The target is a polymerase beta nucleotidyltransferase domain-containing protein from a Clostridiales bacterium, possibly just one domain of it.

Target sequence: MPFKHGVDEEWKQRLEGEIERMKSIFPTMGIQKALLFGSAARGDVTESSDIDLILIKDTEARFLDRLEEALAALEPRVDLDVLVYTPEEFEELVRTRPFFERALKEGRVLYEA

Starting minibinder sequence: RRRRYTRRGLRRLRRLYRRFRRIYRDYEDDVDADEEAVEDLTEDELERMLPPTASPSRQLLVLRRLIRQIEAQQ

Structure prediction before any mutation:
């Protein structure tokens, strides 16, 4: 069977377009870094794929309020999983939690101030 | 400030919970043991128990309790 291109190519283009749109917003958000992780970072994108994003930001806001603030600024047009940590918090998570170590190693940096 | 969750807000909490279940798959079984400890907490108290680097079981417990509490208000 020859390999067939499916609807995933159109969906990949939509996700990349959304990523480019968000990159134009990152400079306004007071973040130091934006890291794409998960299936989008690996190129394993299907119709059900989300954008998975870690933002690094100095902030005193409560964890859930940070998520609301990020979503309000980004106004995502596709499903987006976003996590927001301070630099110190992210360094601790990378040091102690395998998921975050892997996200840092395998992720794609979209923005760095 | 905002004390009620909209339908959109509840969907966002459910997404975050699913994300953390995947991240912390090995810790999920411990969450049921602590459910009684948080059953009488308000939404504000639950949100304060969720610091960004809280233990995996704490994050799962608090998010699940928040979601259940909001669903019961629907």
């Amino acid at each position: 069977m020859p390999f067939k291109h499916g609807v995933d190519e159109e969906w990949k283009q939509r996700l990349e377009g959304e990523i480019e749109r968000m990159k134009s917003i990152f400079p306004t958000m007071g973040i130091q870094k934006a890291l794409l992780f998960g299936s989008a970072a690996r190129g394993d994108v299907t119709e059900s794929s989300d954008i998975d994003l870690i933002l690094i930001k100095d902030t005193e806001a409560r964890f859930l309020d940070r998520l609301e603030e990020a979503l309000a600024a980004l106004e995502p047009r596709v499903d987006l999983d976003v996590l927001v940590y301070t630099p110190e918090e992210f360094e601790e998570l990378v040091r102690t939690r395998p998921f975050f170590e892997r996200a840092l190693k395998e992720g794609r940096v979209l923005y760095e101030a | 400030r905002r004390r009620r969750y909209t339908r959109r807000g509840l969907r966002r909490l459910r997404r975050l919970y699913r994300r953390f279940r995947r991240i912390y798959r090995d810790y999920e079984d411990d969450v049921d043991a602590d459910e009684e400890a948080v059953e009488d907490l308000t939404e504000d108290e639950l949100e304060r128990m969720l610091p960004p680097t809280a233990s995996p079981s704490r994050q799962l417990l608090v998010l699940r309790r928040l979601i259940r509490q909001i669903e019961a208000q629907q």

All structures and effects on binding described here were predicted by computer rather than measured.

The first round swapped R19K in the binder's first helix, and predicted affinity was higher. The arginine had formed salt bridges with the target's D52 and D81. Lysine kept them and also rested against D81, as did the binder's nearby R15. The slimmer side chain may have fitted this acidic patch better while supplying the same positive charge. This design became the reference.

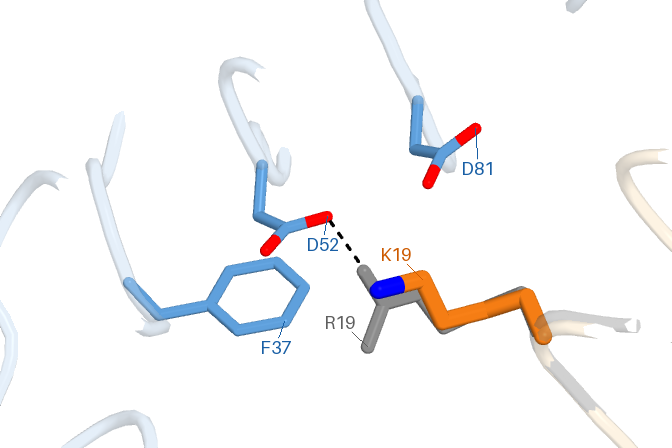
R19K is shown with target residues F37, D52 and D81, with the old side chain in gray, the new one in orange and the target's residues in blue. In every panel, a dashed line is a polar contact in that particular model; the text counts only contacts that most of the models share.

F20L, one position along, was expected to help. Phenylalanine had lain against the target's F63 and L83, whereas leucine only grazed L83. Elsewhere, the binder's R15 gained a hydrogen bond to the backbone of target L80, and its Y27 met target R97. A smaller hydrophobic residue perhaps let the helix settle more comfortably. The swap joined K19 in the reference.

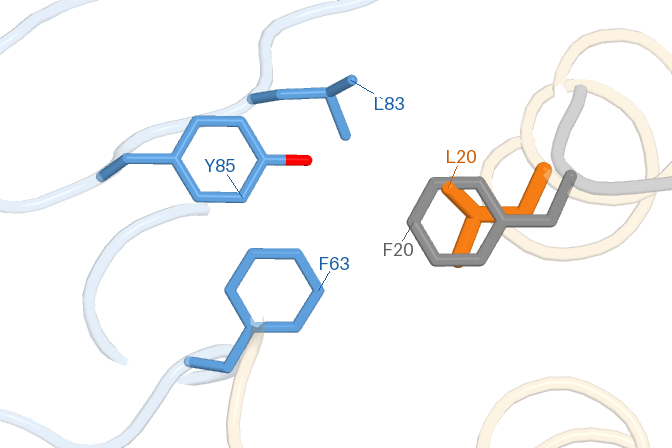
F20L is shown beside target residues F63, L83 and Y85.

With I23A, also in the first helix, predicted affinity was much lower. Alanine still reached the target's F99, as isoleucine had, but a methyl group covers far less of an aromatic ring. The binder's R15 also lost its hydrogen bond to target L80 and its packing on D81, and binder L16 left target L67. Hydrophobic bulk here probably helped seat the whole helix, and I23 stayed.

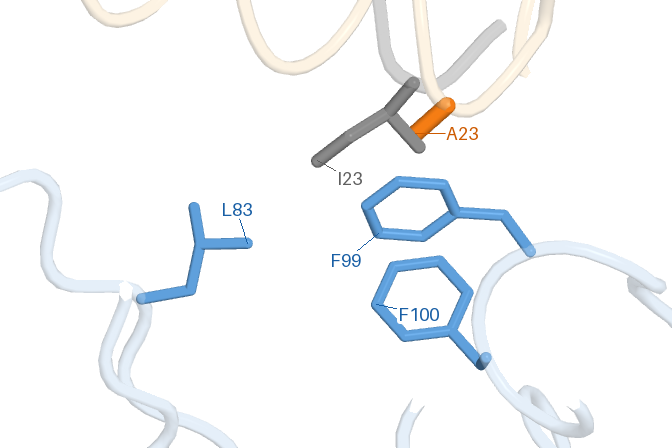
I23A is shown with target residues L83, F99 and F100.

The next round placed A54W in a binder loop, with a strongly negative predicted effect. The alanine's backbone had hydrogen-bonded to the target's R97, which tryptophan merely brushed. Binder I23 gained contact with target F100, but the hydrogen bonds from binder Y24 to R97 and from binder R15 to target L80 disappeared, along with binder L16's contact with target L67. The large ring may have crowded the loop, and it was not kept.

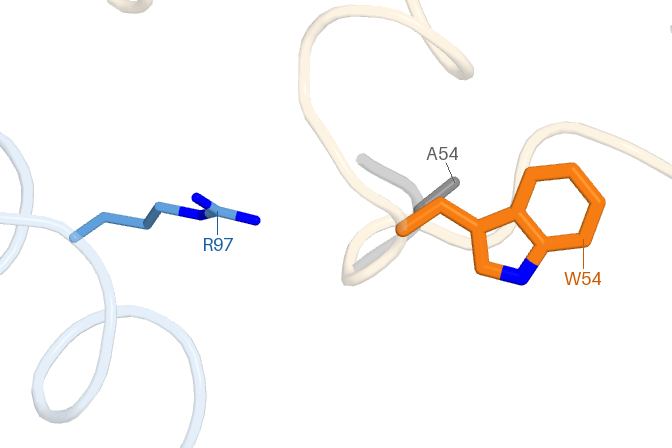
A54W is shown next to target R97.

L63G, in the binder's fourth helix, was expected to hurt badly. Leucine had only skimmed the target's L64, and glycine made no lasting contact. Binder I23 picked up target F100, while binder T53 lost its packing on target L93 and its backbone hydrogen bond to R97. Glycine favors helices poorly and leaves a gap where leucine stood, so it may have weakened the structure supporting that loop. The reference kept leucine.

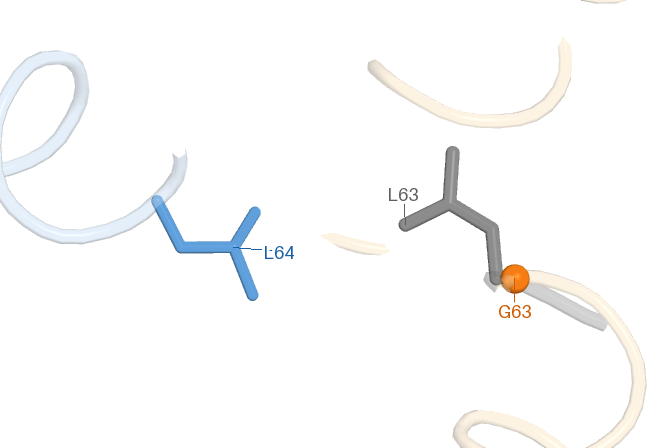
The binder's L63G swap is shown near target L64.

Predicted affinity fell sharply with R15Q in the first helix. Arginine had formed salt bridges with the target's D50, D79 and D81 and a hydrogen bond to the L80 backbone. Shorter, neutral glutamine retained only a faint touch on D81. Farther away, binder Y24 stopped packing on target R97 and F100, and binder T53 left target L93. The aspartate cluster apparently needed a long, positively charged partner, so R15 remained.

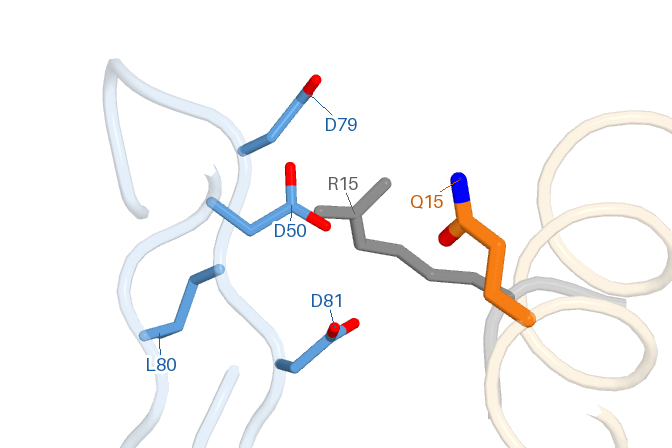
R15Q is shown with target residues D50, D79, L80 and D81.

For Y24M, in the same helix, the predicted effect was large and negative. Tyrosine had hydrogen-bonded to the target's R97 and lain against both R97 and F100. Methionine scarcely reached R97, and binder R15 lost its packing on target D81. A flat aromatic ring can suit both an arginine and a phenylalanine, and a flexible chain was probably a poor substitute. The swap was dropped.

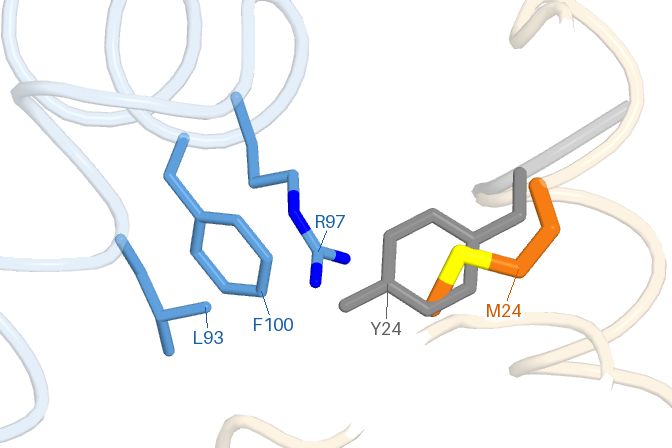
Y24M is shown among target residues L93, R97 and F100.

L16V, another first-helix swap, lowered predicted affinity. Both side chains touched the target's L67, but with valine the binder lost the R15 contacts with target L80 and D81 and the Y24 hydrogen bond to target R97. Valine is shorter and branches close to the backbone, which suits a helix less well, so it may have shifted the helix slightly. Leucine was retained.

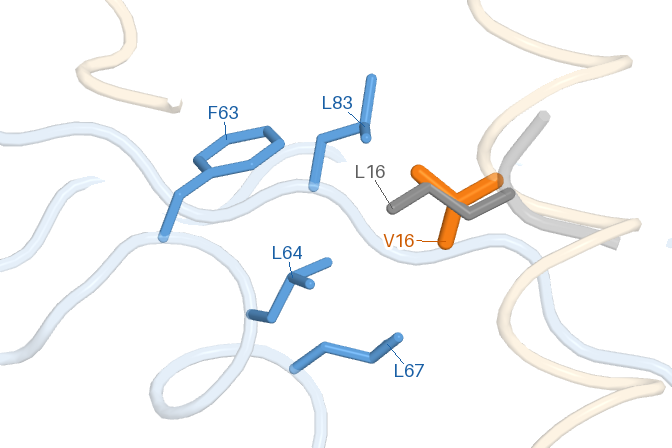
L16V is shown with target residues F63, L64, L67 and L83.

Reversing a charge in the binder's third helix with R48D left predicted affinity about the same. Arginine had pressed against the target's R62 despite their like charges, and aspartate formed a salt bridge with it. However, the binder's E47, which now packed on R62, also came close to the target's negatively charged D65. The new attraction and repulsion may have cancelled out, and the reference did not change.

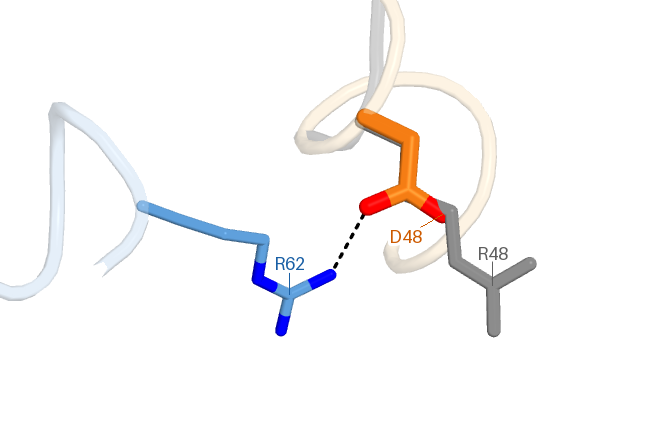
R48D is shown beside target R62.

Y27D, in the loop after the first helix, had a positive predicted effect. Tyrosine had rested on the target's R97 and P98. Aspartate instead formed a salt bridge with R97, binder D29 did likewise, and binder I23 gained target F100. Charge pairing around R97 plausibly outweighed the losses, which included the hydrogen bonds from binder R15 to target L80 and from binder Y24 to R97, plus binder L16's contact with target L67. The design carrying K19, L20 and D27 became the reference.

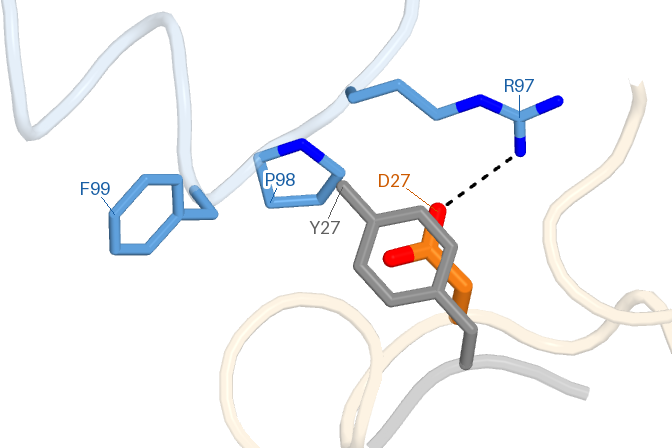
Y27D is shown with target residues R97, P98 and F99.

The predicted effect of I70V, in the fourth helix, was neutral. Neither side chain made a stable contact with the target, which probably explains why trimming a methyl group mattered so little. The salt bridge between binder D29 and target R97 disappeared without an evident cost. The swap was not adopted.

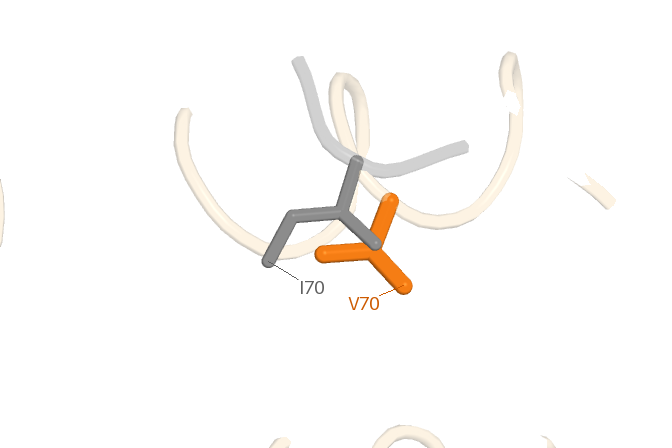
I70V is shown with no target residue near enough to draw.

Next door, Q69R was expected neither to help nor to hurt. Glutamine had no persistent partner on the target, and the added positive charge found none either. Binder D29 again let go of target R97, suggesting that this pairing was dispensable. The reference stayed as it was.

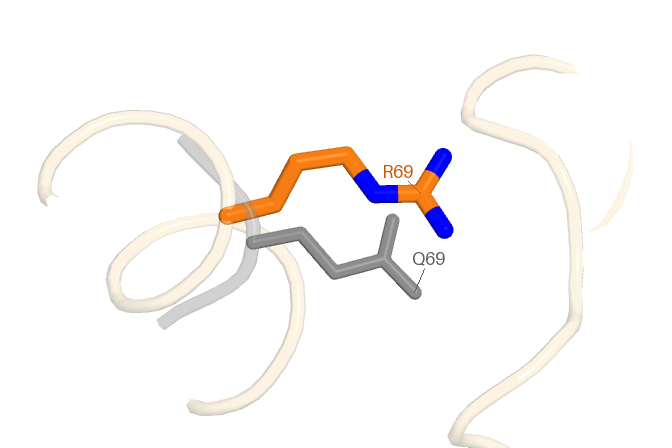
Q69R is shown without target residues, as none lay close enough.

With D26R, in the loop holding D27, predicted affinity was lower. Aspartate had been at the edge of contact with the target's R102, and arginine put a like charge beside it. The bridge from binder D29 to target R97 also went, but since neutral swaps had lost it too, repulsion was the likelier cause. D26 was kept.

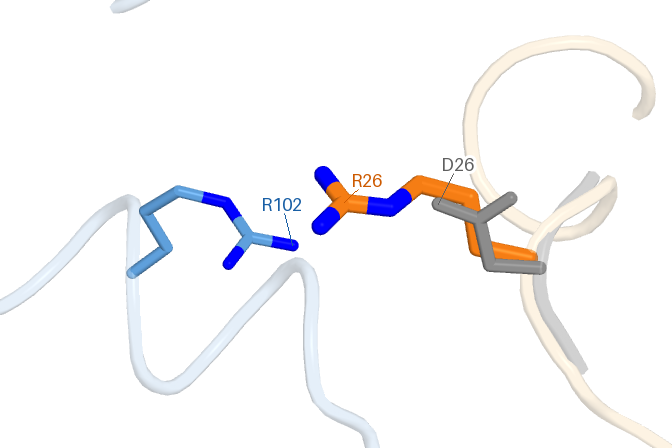
D26R is shown next to target R102.

Q73A, near the end of the fourth helix, made no appreciable difference to predicted affinity. Neither glutamine nor alanine held any contact with the target, so the smaller residue presumably gave up nothing useful. It was not carried forward.

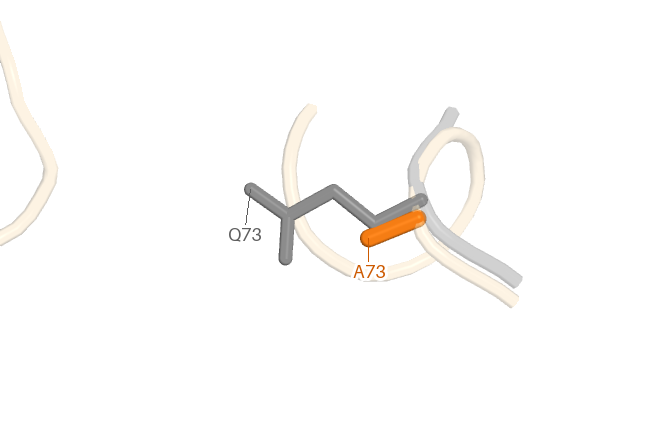
Q73A is shown with no target residue within drawing range.

Predicted affinity also held level with A37E in the second helix. Alanine had not engaged the target, nor did glutamate, whose charge was probably too remote to matter. The reference retained alanine.

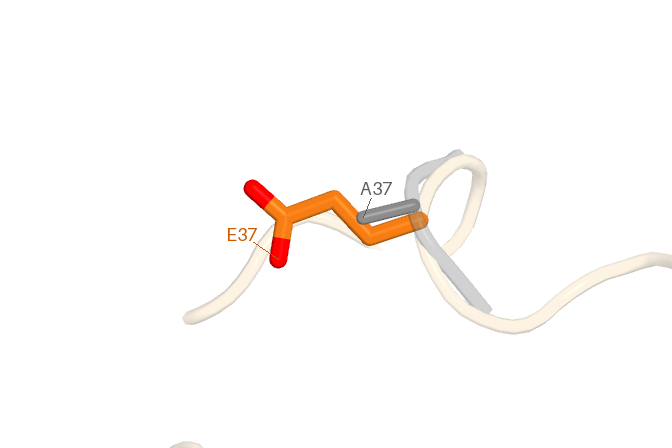
A37E is shown alone, with no target residue nearby to draw.

Another round returned to the first helix with Y24V, which was expected to hurt severely. In this reference, tyrosine packed against the target's R97 and F100 without its earlier hydrogen bond. Valine kept no lasting contact with the target at all. Together with the methionine result, this suggested that the ring's reach and flat surface mattered in their own right. Tyrosine stayed.

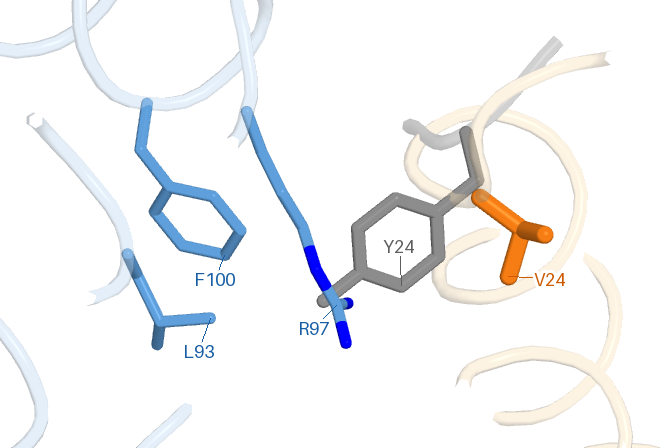
Y24V is shown with target residues L93, R97 and F100.

Y24L gave a much lower predicted affinity as well. Leucine, though larger than valine, also lost the tyrosine's contacts with target R97 and F100, and binder D29 parted from R97. New salt bridges from binder R3 to target E68 and from binder D26 to target R102 did not compensate. Hydrophobicity alone seemed insufficient at this position, and the swap was discarded.

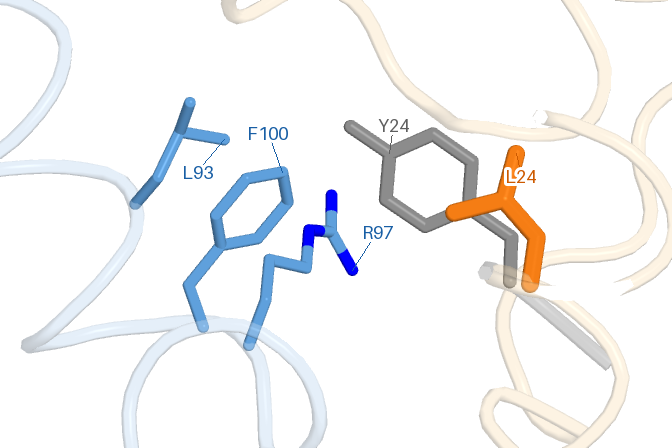
Y24L is shown among target residues L93, R97 and F100.

For P52N, in the loop before the fourth helix, the predicted effect was negative. Proline had nestled against the target's F63, Y85 and E89. Asparagine touched and hydrogen-bonded to E89 but lost the aromatic partners. Binder T53 traded target E92 for Y85, and binder E47 lost its salt bridge to target R62. A new hydrogen bond probably could not replace proline's nonpolar surface and rigidity, so P52 remained.

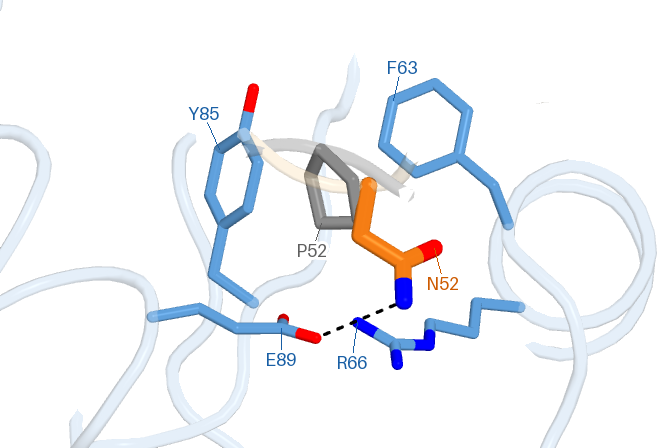
P52N is shown with target residues F63, R66, Y85 and E89.

The best design overall carried R19K, F20L and Y27D. Its predicted affinity was much higher than that of the starting design, and its interface was modelled with confidence.

Final sequence: RRRRYTRRGLRRLRRLYRKLRRIYRDDEDDVDADEEAVEDLTEDELERMLPPTASPSRQLLVLRRLIRQIEAQQ

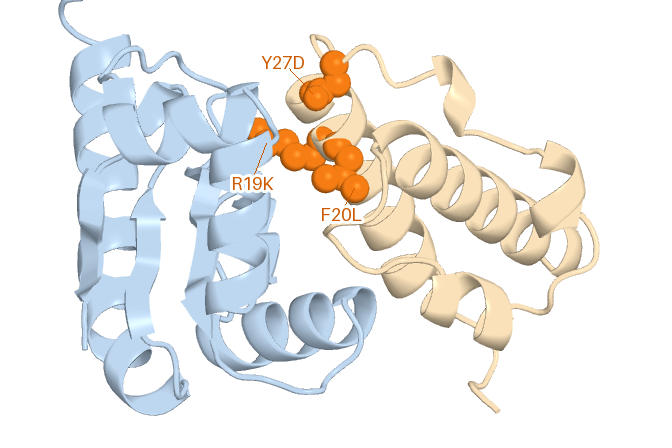
The whole final complex is shown with the target in pale blue, the binder in pale orange and the side chains changed by R19K, F20L and Y27D as orange spheres.

Against this target, the predictions favored a first helix that brought positive charge to the acidic patch, with binder R15 facing target D50, D79 and D81, and binder K19 facing D52 and D81. Along that helix they preferred leucine to valine at 16, leucine to phenylalanine at 20, and a substantial hydrophobe at 23 against target F99 and F100. Position 24 needed its tyrosine against target R97 and F100, since methionine, valine and leucine all fared far worse. In the following loop, aspartates at 26 and 27 suited the target's R102 and R97, respectively.

The predictions also favored preserving the binder's other contact loop, with proline at 52 against target F63 and Y85, a small residue at 54, and leucine at 63 as a likely support. The changes to avoid were removing the charge at 15, shrinking 16 or 23, losing the ring at 24, and introducing arginine at 26, asparagine at 52, tryptophan at 54 or glycine at 63. The swaps tried at binder positions 37, 69, 70 and 73, away from the target, offered no predicted gain, and neither did the new salt bridge at 48.